Mutating a nanobody against a RelE/ParE family toxin

The target is a type II toxin-antitoxin system RelE/ParE family toxin from Bacteroidales.

Target sequence: MINIVWTQSALQTLELVYLQTLRYTKNERIAANLHNKLIKEAEILSTFPNAGSILSTSDKVTLCYRALVVDANYKLIYYIDINEDVIIVAIWDVRQNPDKLIKTIE

Starting nanobody, numbered sequentially: DVQLVESGGGLVQAGGSLRLSCAASGFTFDDYIMYWGRQAPGKGREWVSGISWSGIVRAYASSVKGRFTISRDNAKNTLYLQMNNLKPEDTALYYCAKNKYPYKTKDIYWGQGTQVTVSS

Computed backbone of the complex, before any changes:
């Protein structure tokens, strides 16, 4: 069975989403609900690890990263390792410059 | 008492369409990832499609992507599979499925299935 692993980097990006949502809404419940939703939406990858679209990458990036839409504003960035486990490396705000994402996963 | 009851199967010519439904009861439907699986004659079961609890994440086997659309109506406790451009190789018994527990993907609860037969 496929395990879903959140890297420390991914957990940091998840915390940033929580903090930014709390800052904008002034509502801890809304921020917590989004945080929990993003974790919960990832669970389908244990059955469909290839659900995310393959990201185009430069030759500098040795892993095959995929992106999965999990919210109107957020994607999960992940790859599948040699043990066939799903390794989530970031939550990406789709409104950010995609060049920033490439720097994050390098 | 958990029940998954599939309907909407039948005989259809190649290129045709069918819409499968799965009526769910006996559990909190919106807590679960839901799946469609199928079993063709003489073959093992295979995953066809999955949909997250909220309906935001939808996944498909490569053989059906672009032709099949999974959806759910959490208010009606119902899972759907719209099947377009059907091919003879889509002929199978189609099953609605869920994990037995929300976070344990090895234990699957399967419905009884609905037969889809695609003729040329």
């Amino acid at each position: 069975m496929i395990n879903i692993v959140w890297t420390q980097s991914a957990l940091q990006t998840l915390e940033l989403v929580y903090l930014q949502t709390l800052r904008y809404t002034k509502n801890e419940r809304i921020a917590a609900n989004l945080h929990n939703k993003l974790i919960k939406e990832a669970e389908i990858l244990s059955t469909f690890p290839n659900a995310g679209s393959i990201l185009s990458t430069s030759d500098k990036v040795t892993l095959c990263y995929r992106a999965l839409v999990v919210d109107a504003n957020y994607k999960l960035i992940y790859y599948i390792d040699i043990n066939e486990d799903v390794i989530i490396v970031a939550i990406w705000d789709v409104r950010q410059n995609p060049d920033k994402l490439i720097k994050t996963i390098e | 008492d958990v029940q998954l009851v599939e309907s909407g199967g039948g005989l259809v010519q190649a290129g045709g369409s069918l819409r499968l439904s799965c009526a769910a009861s006996g559990f909190t439907f919106d807590d679960y990832i839901m799946y469609w699986g199928r079993q063709a004659p003489g073959k093992g079961r295979e995953w066809v499609s999955g949909i997250s609890w909220s309906g935001i994440v939808r996944a498909y086997a490569s053989s059906v992507k672009g032709r099949f659309t999974i959806s759910r109506d959490n208010a009606k406790n119902t899972l759907y599979l719209q099947m377009n451009n059907l091919k003879p190789e889509d002929t199978a018994l189609y099953y609605c499925a869920k994990n037995k527990y929300p976070y344990k993907t090895k234990d699957i609860y399967w419905g009884q299935g609905t037969q889809v037969t695609v003729s040329s």

All structures and outcomes here are computed predictions, not measurements, and real binding may differ.

In the first step, A59Y and Y103H together are expected to weaken binding. In the starting nanobody, A59 in CDR2 rests against target F48, while Y103 in CDR3 has no stable contact. The double mutant cannot be placed reliably on the target, and this step does not separate the two mutations. The starting design remains the parent.

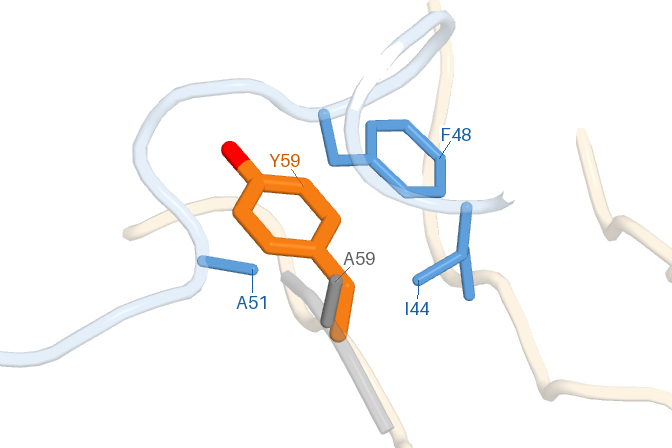
A59Y beside target I44, F48 and A51, with the old side chain gray, the new one orange and target residues blue. Dashes in these pictures mark polar contacts in a single prediction; a bond that most other predictions lack is treated as absent in the text.

Applied to the parent, T105Q is predicted to be binding-neutral. The CDR3 threonine lies against target M1 and S46, whereas the longer glutamine only grazes M1. That packing apparently contributes little, and the parent stays.

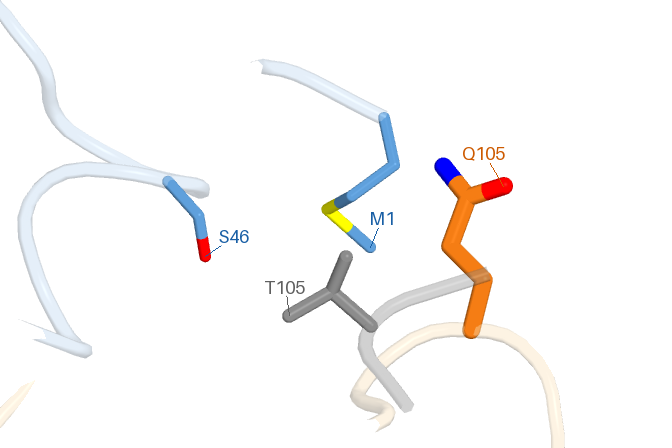
T105Q with target M1 and S46.

When G50I is introduced, the modelled complex is far weaker. G50 in CDR2 just brushes target I44 and F48, and the mutant has no dependable pose. Although those neighbours are hydrophobic, there is probably no room for a branched side chain. Glycine stays.

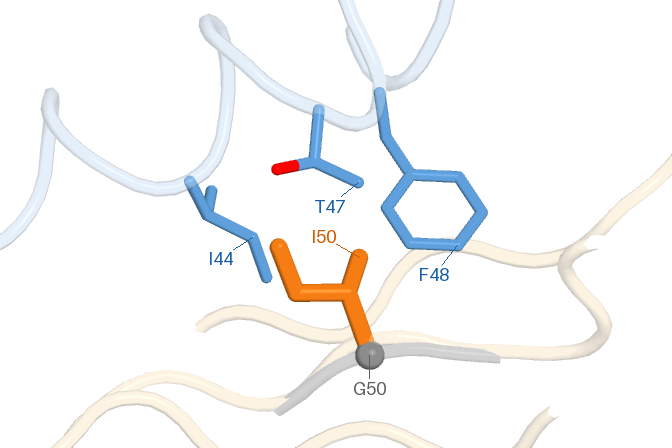
G50I laid onto the parent's pose, with target I44, T47 and F48.

Predicted binding under S54R is severely impaired. S54 in CDR2 hydrogen-bonds to target E41, and with arginine no convincing complex forms. Arginine can pair with glutamate in principle, but it may be too long for a spot that a short hydroxyl already reaches. The mutation is dropped.

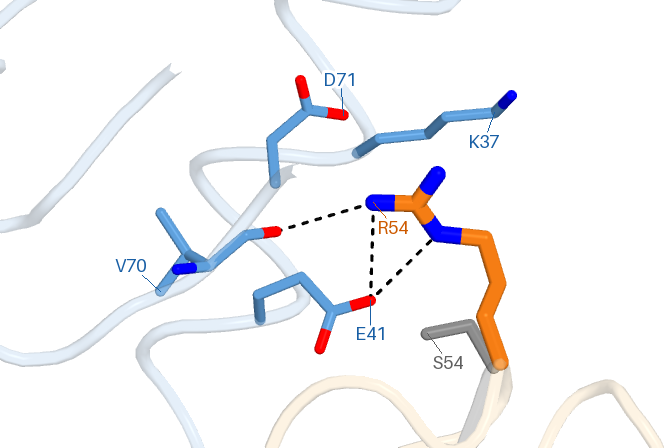
S54R with target K37, E41, V70 and D71.

For I56T with Y103G, predicted binding is higher. Threonine keeps isoleucine's contact between CDR2 and V70, on a target strand, while adding a hydroxyl. In CDR3, glycine lightly touches target E43, where tyrosine had no lasting contact. A more polar position 56 or a more flexible loop could help, but neither can be credited alone. Both mutations enter the new parent.

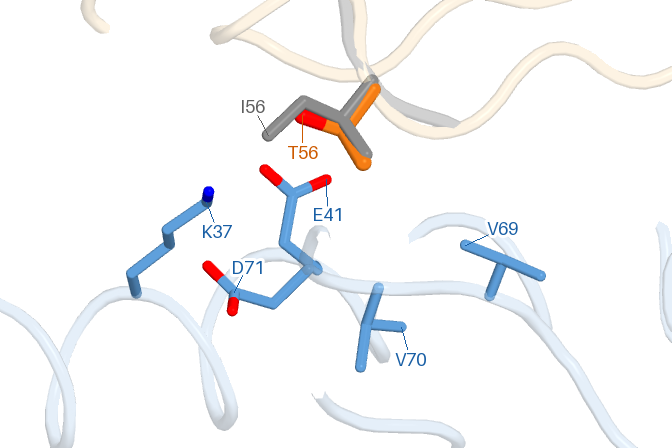
I56T with target K37, E41, V69, V70 and D71.

S52L modifies the binder next, and its predicted affinity falls sharply. S52 is another CDR2 serine that hydrogen-bonds to target E41. Leucine is bulkier and has no hydroxyl, which may be why the mutant finds no reliable placement. Serine is retained.

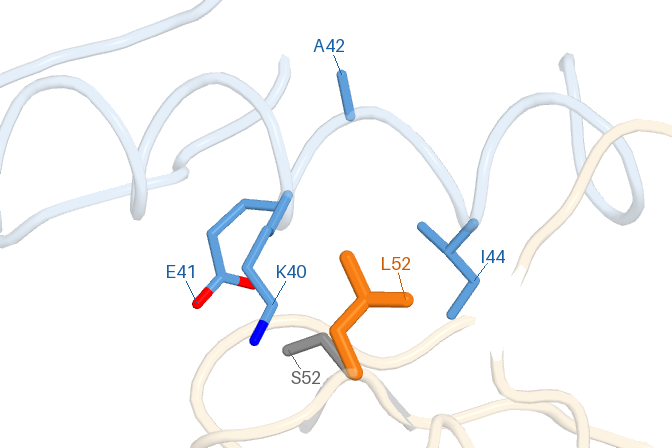
S52L laid onto the parent's pose, with target K40, E41, A42 and I44.

W53N is expected to weaken binding greatly. The CDR2 tryptophan lies across K37, K40 and E41 on a target helix, and with asparagine the pose becomes uncertain. These charged residues have hydrocarbon stems that a broad ring can cover, and asparagine is probably too small and polar to do so. The parent is unchanged.

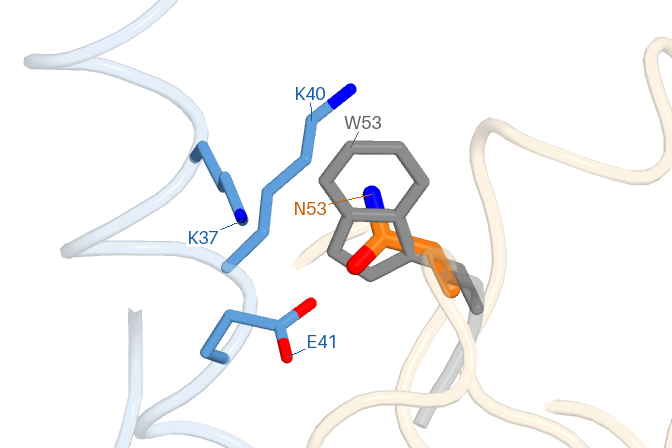
W53N with target K37, K40 and E41.

Applied to the same parent, W53Y is neutral for predicted binding. Tyrosine keeps the packing against target K40, gives up K37 and E41, and hydrogen-bonds to E43. The new bond may offset the smaller footprint, but tryptophan is not displaced.

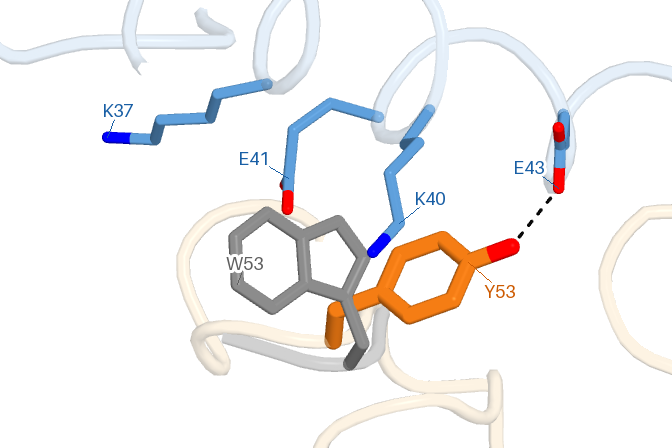
W53Y with target K37, K40, E41 and E43.

When T56S is introduced, the complex is predicted to be weaker. Serine loses threonine's packing against target V70, though both it and binder W53 gain hydrogen bonds to target E41. Threonine's methyl group seems to be worth more here than the extra polar contacts, and T56 stays.

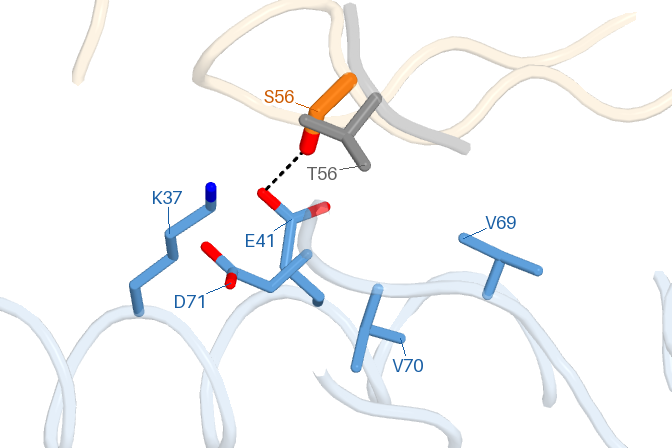
T56S with target K37, E41, V69, V70 and D71.

Computed binding under A59Y, this time alone, is impaired. Tyrosine retains alanine's contact with target F48 and also reaches A51, while binder D31 gains a salt bridge to target K40. These added contacts do not explain the decline. Alanine is kept.

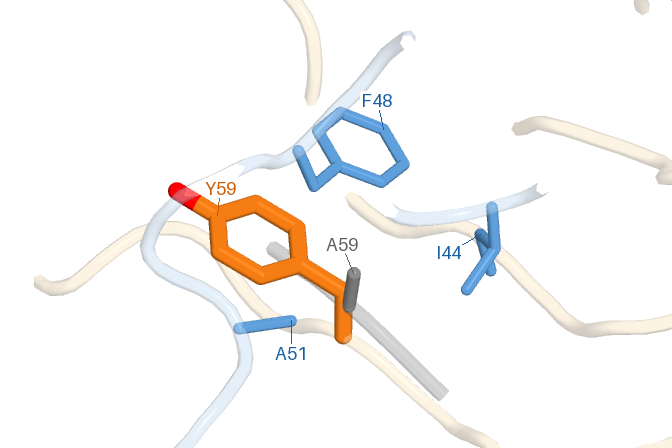
A59Y with target I44, F48 and A51.

For I33T, modelled binding is higher. Isoleucine in CDR1 sits against E43 and I44 on the target helix. Threonine preserves both contacts and adds a hydrogen bond to E43, so its mix of methyl and hydroxyl likely suits this partly oily, partly acidic patch. Elsewhere, binder D31 gains a salt bridge to target K40, and binder W53 a hydrogen bond to target E41. This becomes the parent.

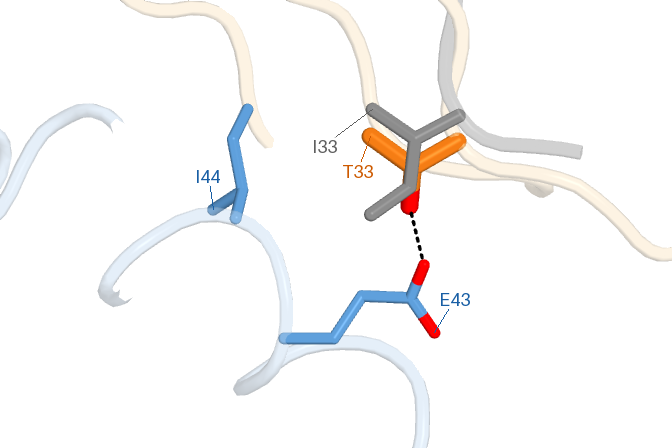
I33T with target E43 and I44.

The binder then takes W53F, and its predicted affinity rises. Phenylalanine covers target K37, K40 and E41 as tryptophan does, but cannot hydrogen-bond to E41. The bond from binder Y35 to target T47 also disappears. The contacts alone do not account for the gain, though the compact ring may fit more comfortably. F53 is carried forward.

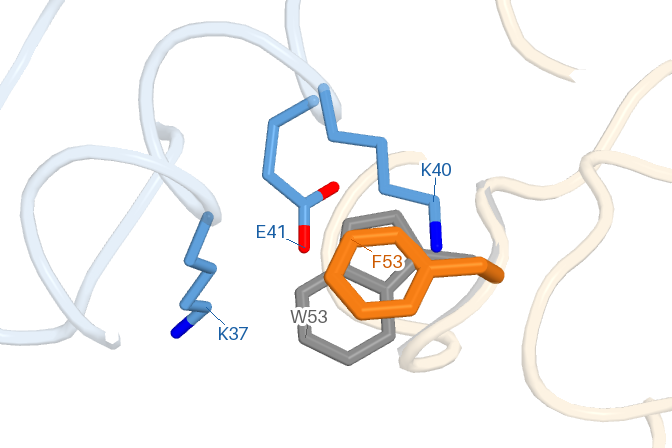
W53F with target K37, K40 and E41.

F53M is expected to weaken binding substantially. Of phenylalanine's target partners, methionine keeps only K40. Binder D31 loses its salt bridge and backbone hydrogen bond to that lysine, and binder V57 leaves target E41. New hydrogen bonds, from binder S54 to target E41 through backbone and from binder N99 to target E43, apparently cannot compensate. A flexible chain seems a poor substitute for a flat ring, and F53 stays.

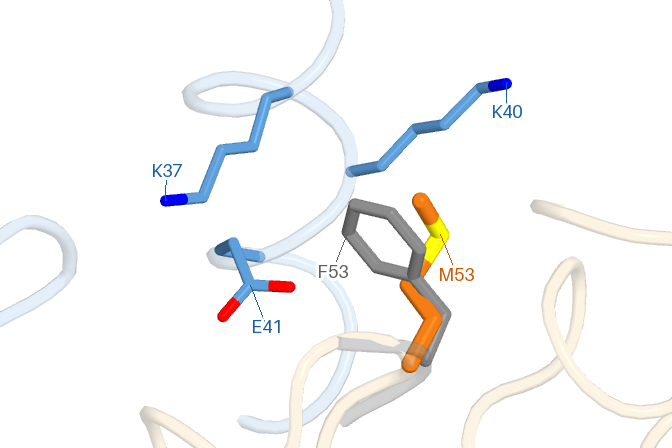
F53M with target K37, K40 and E41.

Applied to the parent, F53H disfavors binding in the prediction. Histidine still lies against target K40 and E41 but loses K37, while binder A59 picks up target I44. Tyrosine also loses K37 without a predicted penalty, so the likelier cause is histidine's smaller, more polar ring. The mutation is set aside.

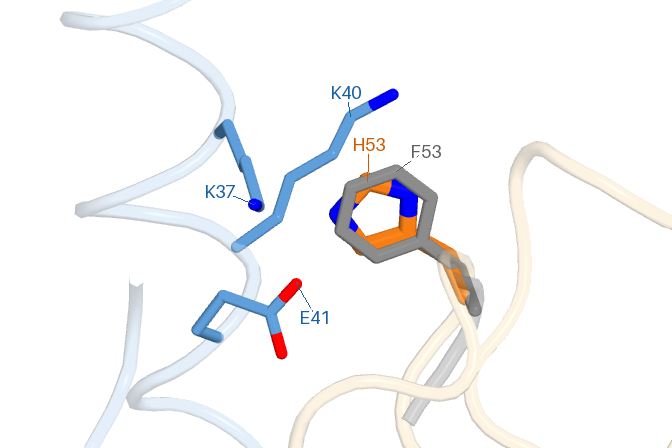
F53H with target K37, K40 and E41.

When T105N is introduced, the modelled complex is about as tight as before. Threonine's packing against target S46 gives way to glancing contacts with M1, S46 and T47, and binder A59 gains contact with target I44. As with glutamine, this position appears tolerant. The parent stands.

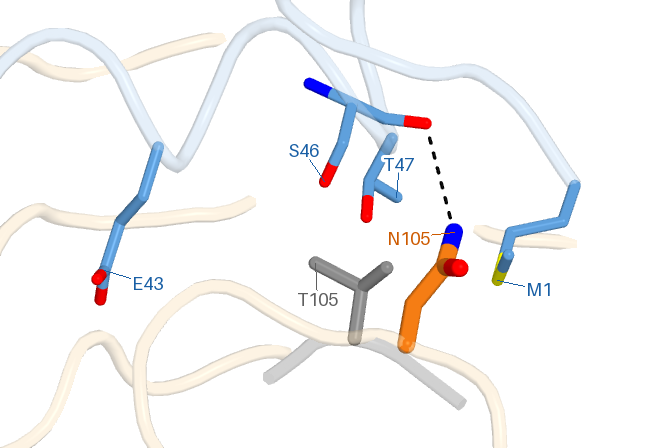
T105N with target M1, E43, S46 and T47.

Predicted binding under S54K with P102N is badly impaired. Binder S54's hydrogen bond to target E41 vanishes, as does the faint contact between P102 in CDR3 and target E43. Neither replacement engages the target steadily, and the nanobody adopts a different pose. The result echoes S54R, but removing proline could also loosen CDR3, so the cause is unresolved. Neither mutation is kept.

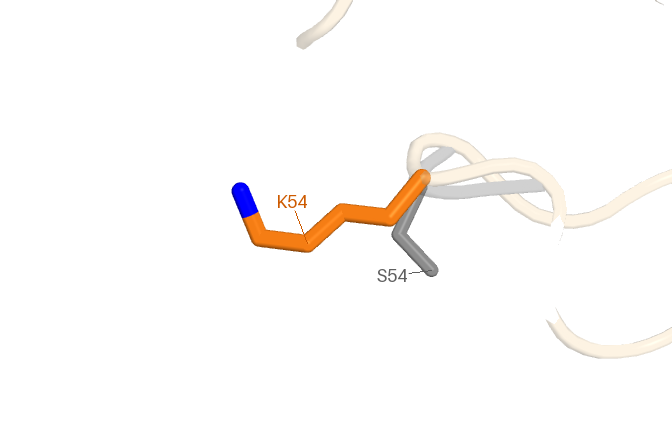
S54K with the parent laid onto the new pose, where no target residue is close enough to draw.

The best design carries I33T, W53F, I56T and Y103G. It is predicted to bind far better than the starting nanobody, with a confidently modelled interface.

Final sequence: DVQLVESGGGLVQAGGSLRLSCAASGFTFDDYTMYWGRQAPGKGREWVSGISFSGTVRAYASSVKGRFTISRDNAKNTLYLQMNNLKPEDTALYYCAKNKYPGKTKDIYWGQGTQVTVSS

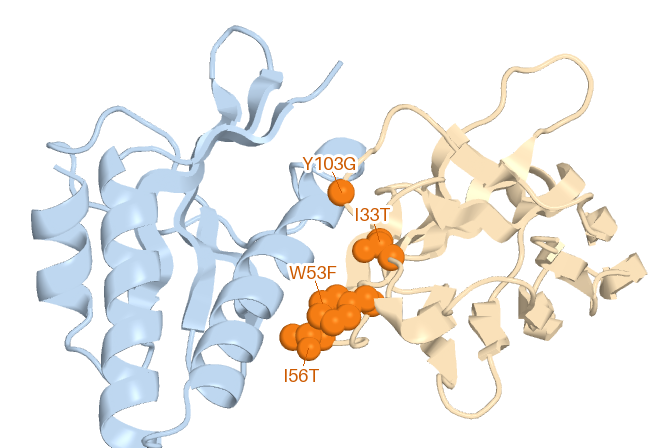
The final complex, with the target pale blue, the binder pale orange and side chains that differ from the start as orange spheres.

The predictions favor a binder that meets the target helix with short hydroxyl side chains and an aromatic ring. In the final design, binder S52, S54 and T56 hydrogen-bond to target E41, binder T33 bonds to target E43, and binder D31 pairs with target K40. Binder G103 adds a backbone hydrogen bond with target E43. At binder position 53, phenylalanine does best across target K37, K40 and E41, with tryptophan and tyrosine as workable alternatives.

Nonpolar contacts complete the interface. Binder V57 meets target I44, L68 and V70, and binder position 56 seems to need enough hydrocarbon to reach V70 too. Binder Y35, W47 and A59 gather around target F48, although substitutions at 35, 47 and 57 are untested. Binder position 105 tolerates the amides tried.

The predictions argue against bulky replacements at binder positions 50, 52 and 59, long positive side chains at 54, serine at 56, and asparagine, methionine or histidine at 53. On this surface, they favor a close fit of size and polarity over simply adding contacts.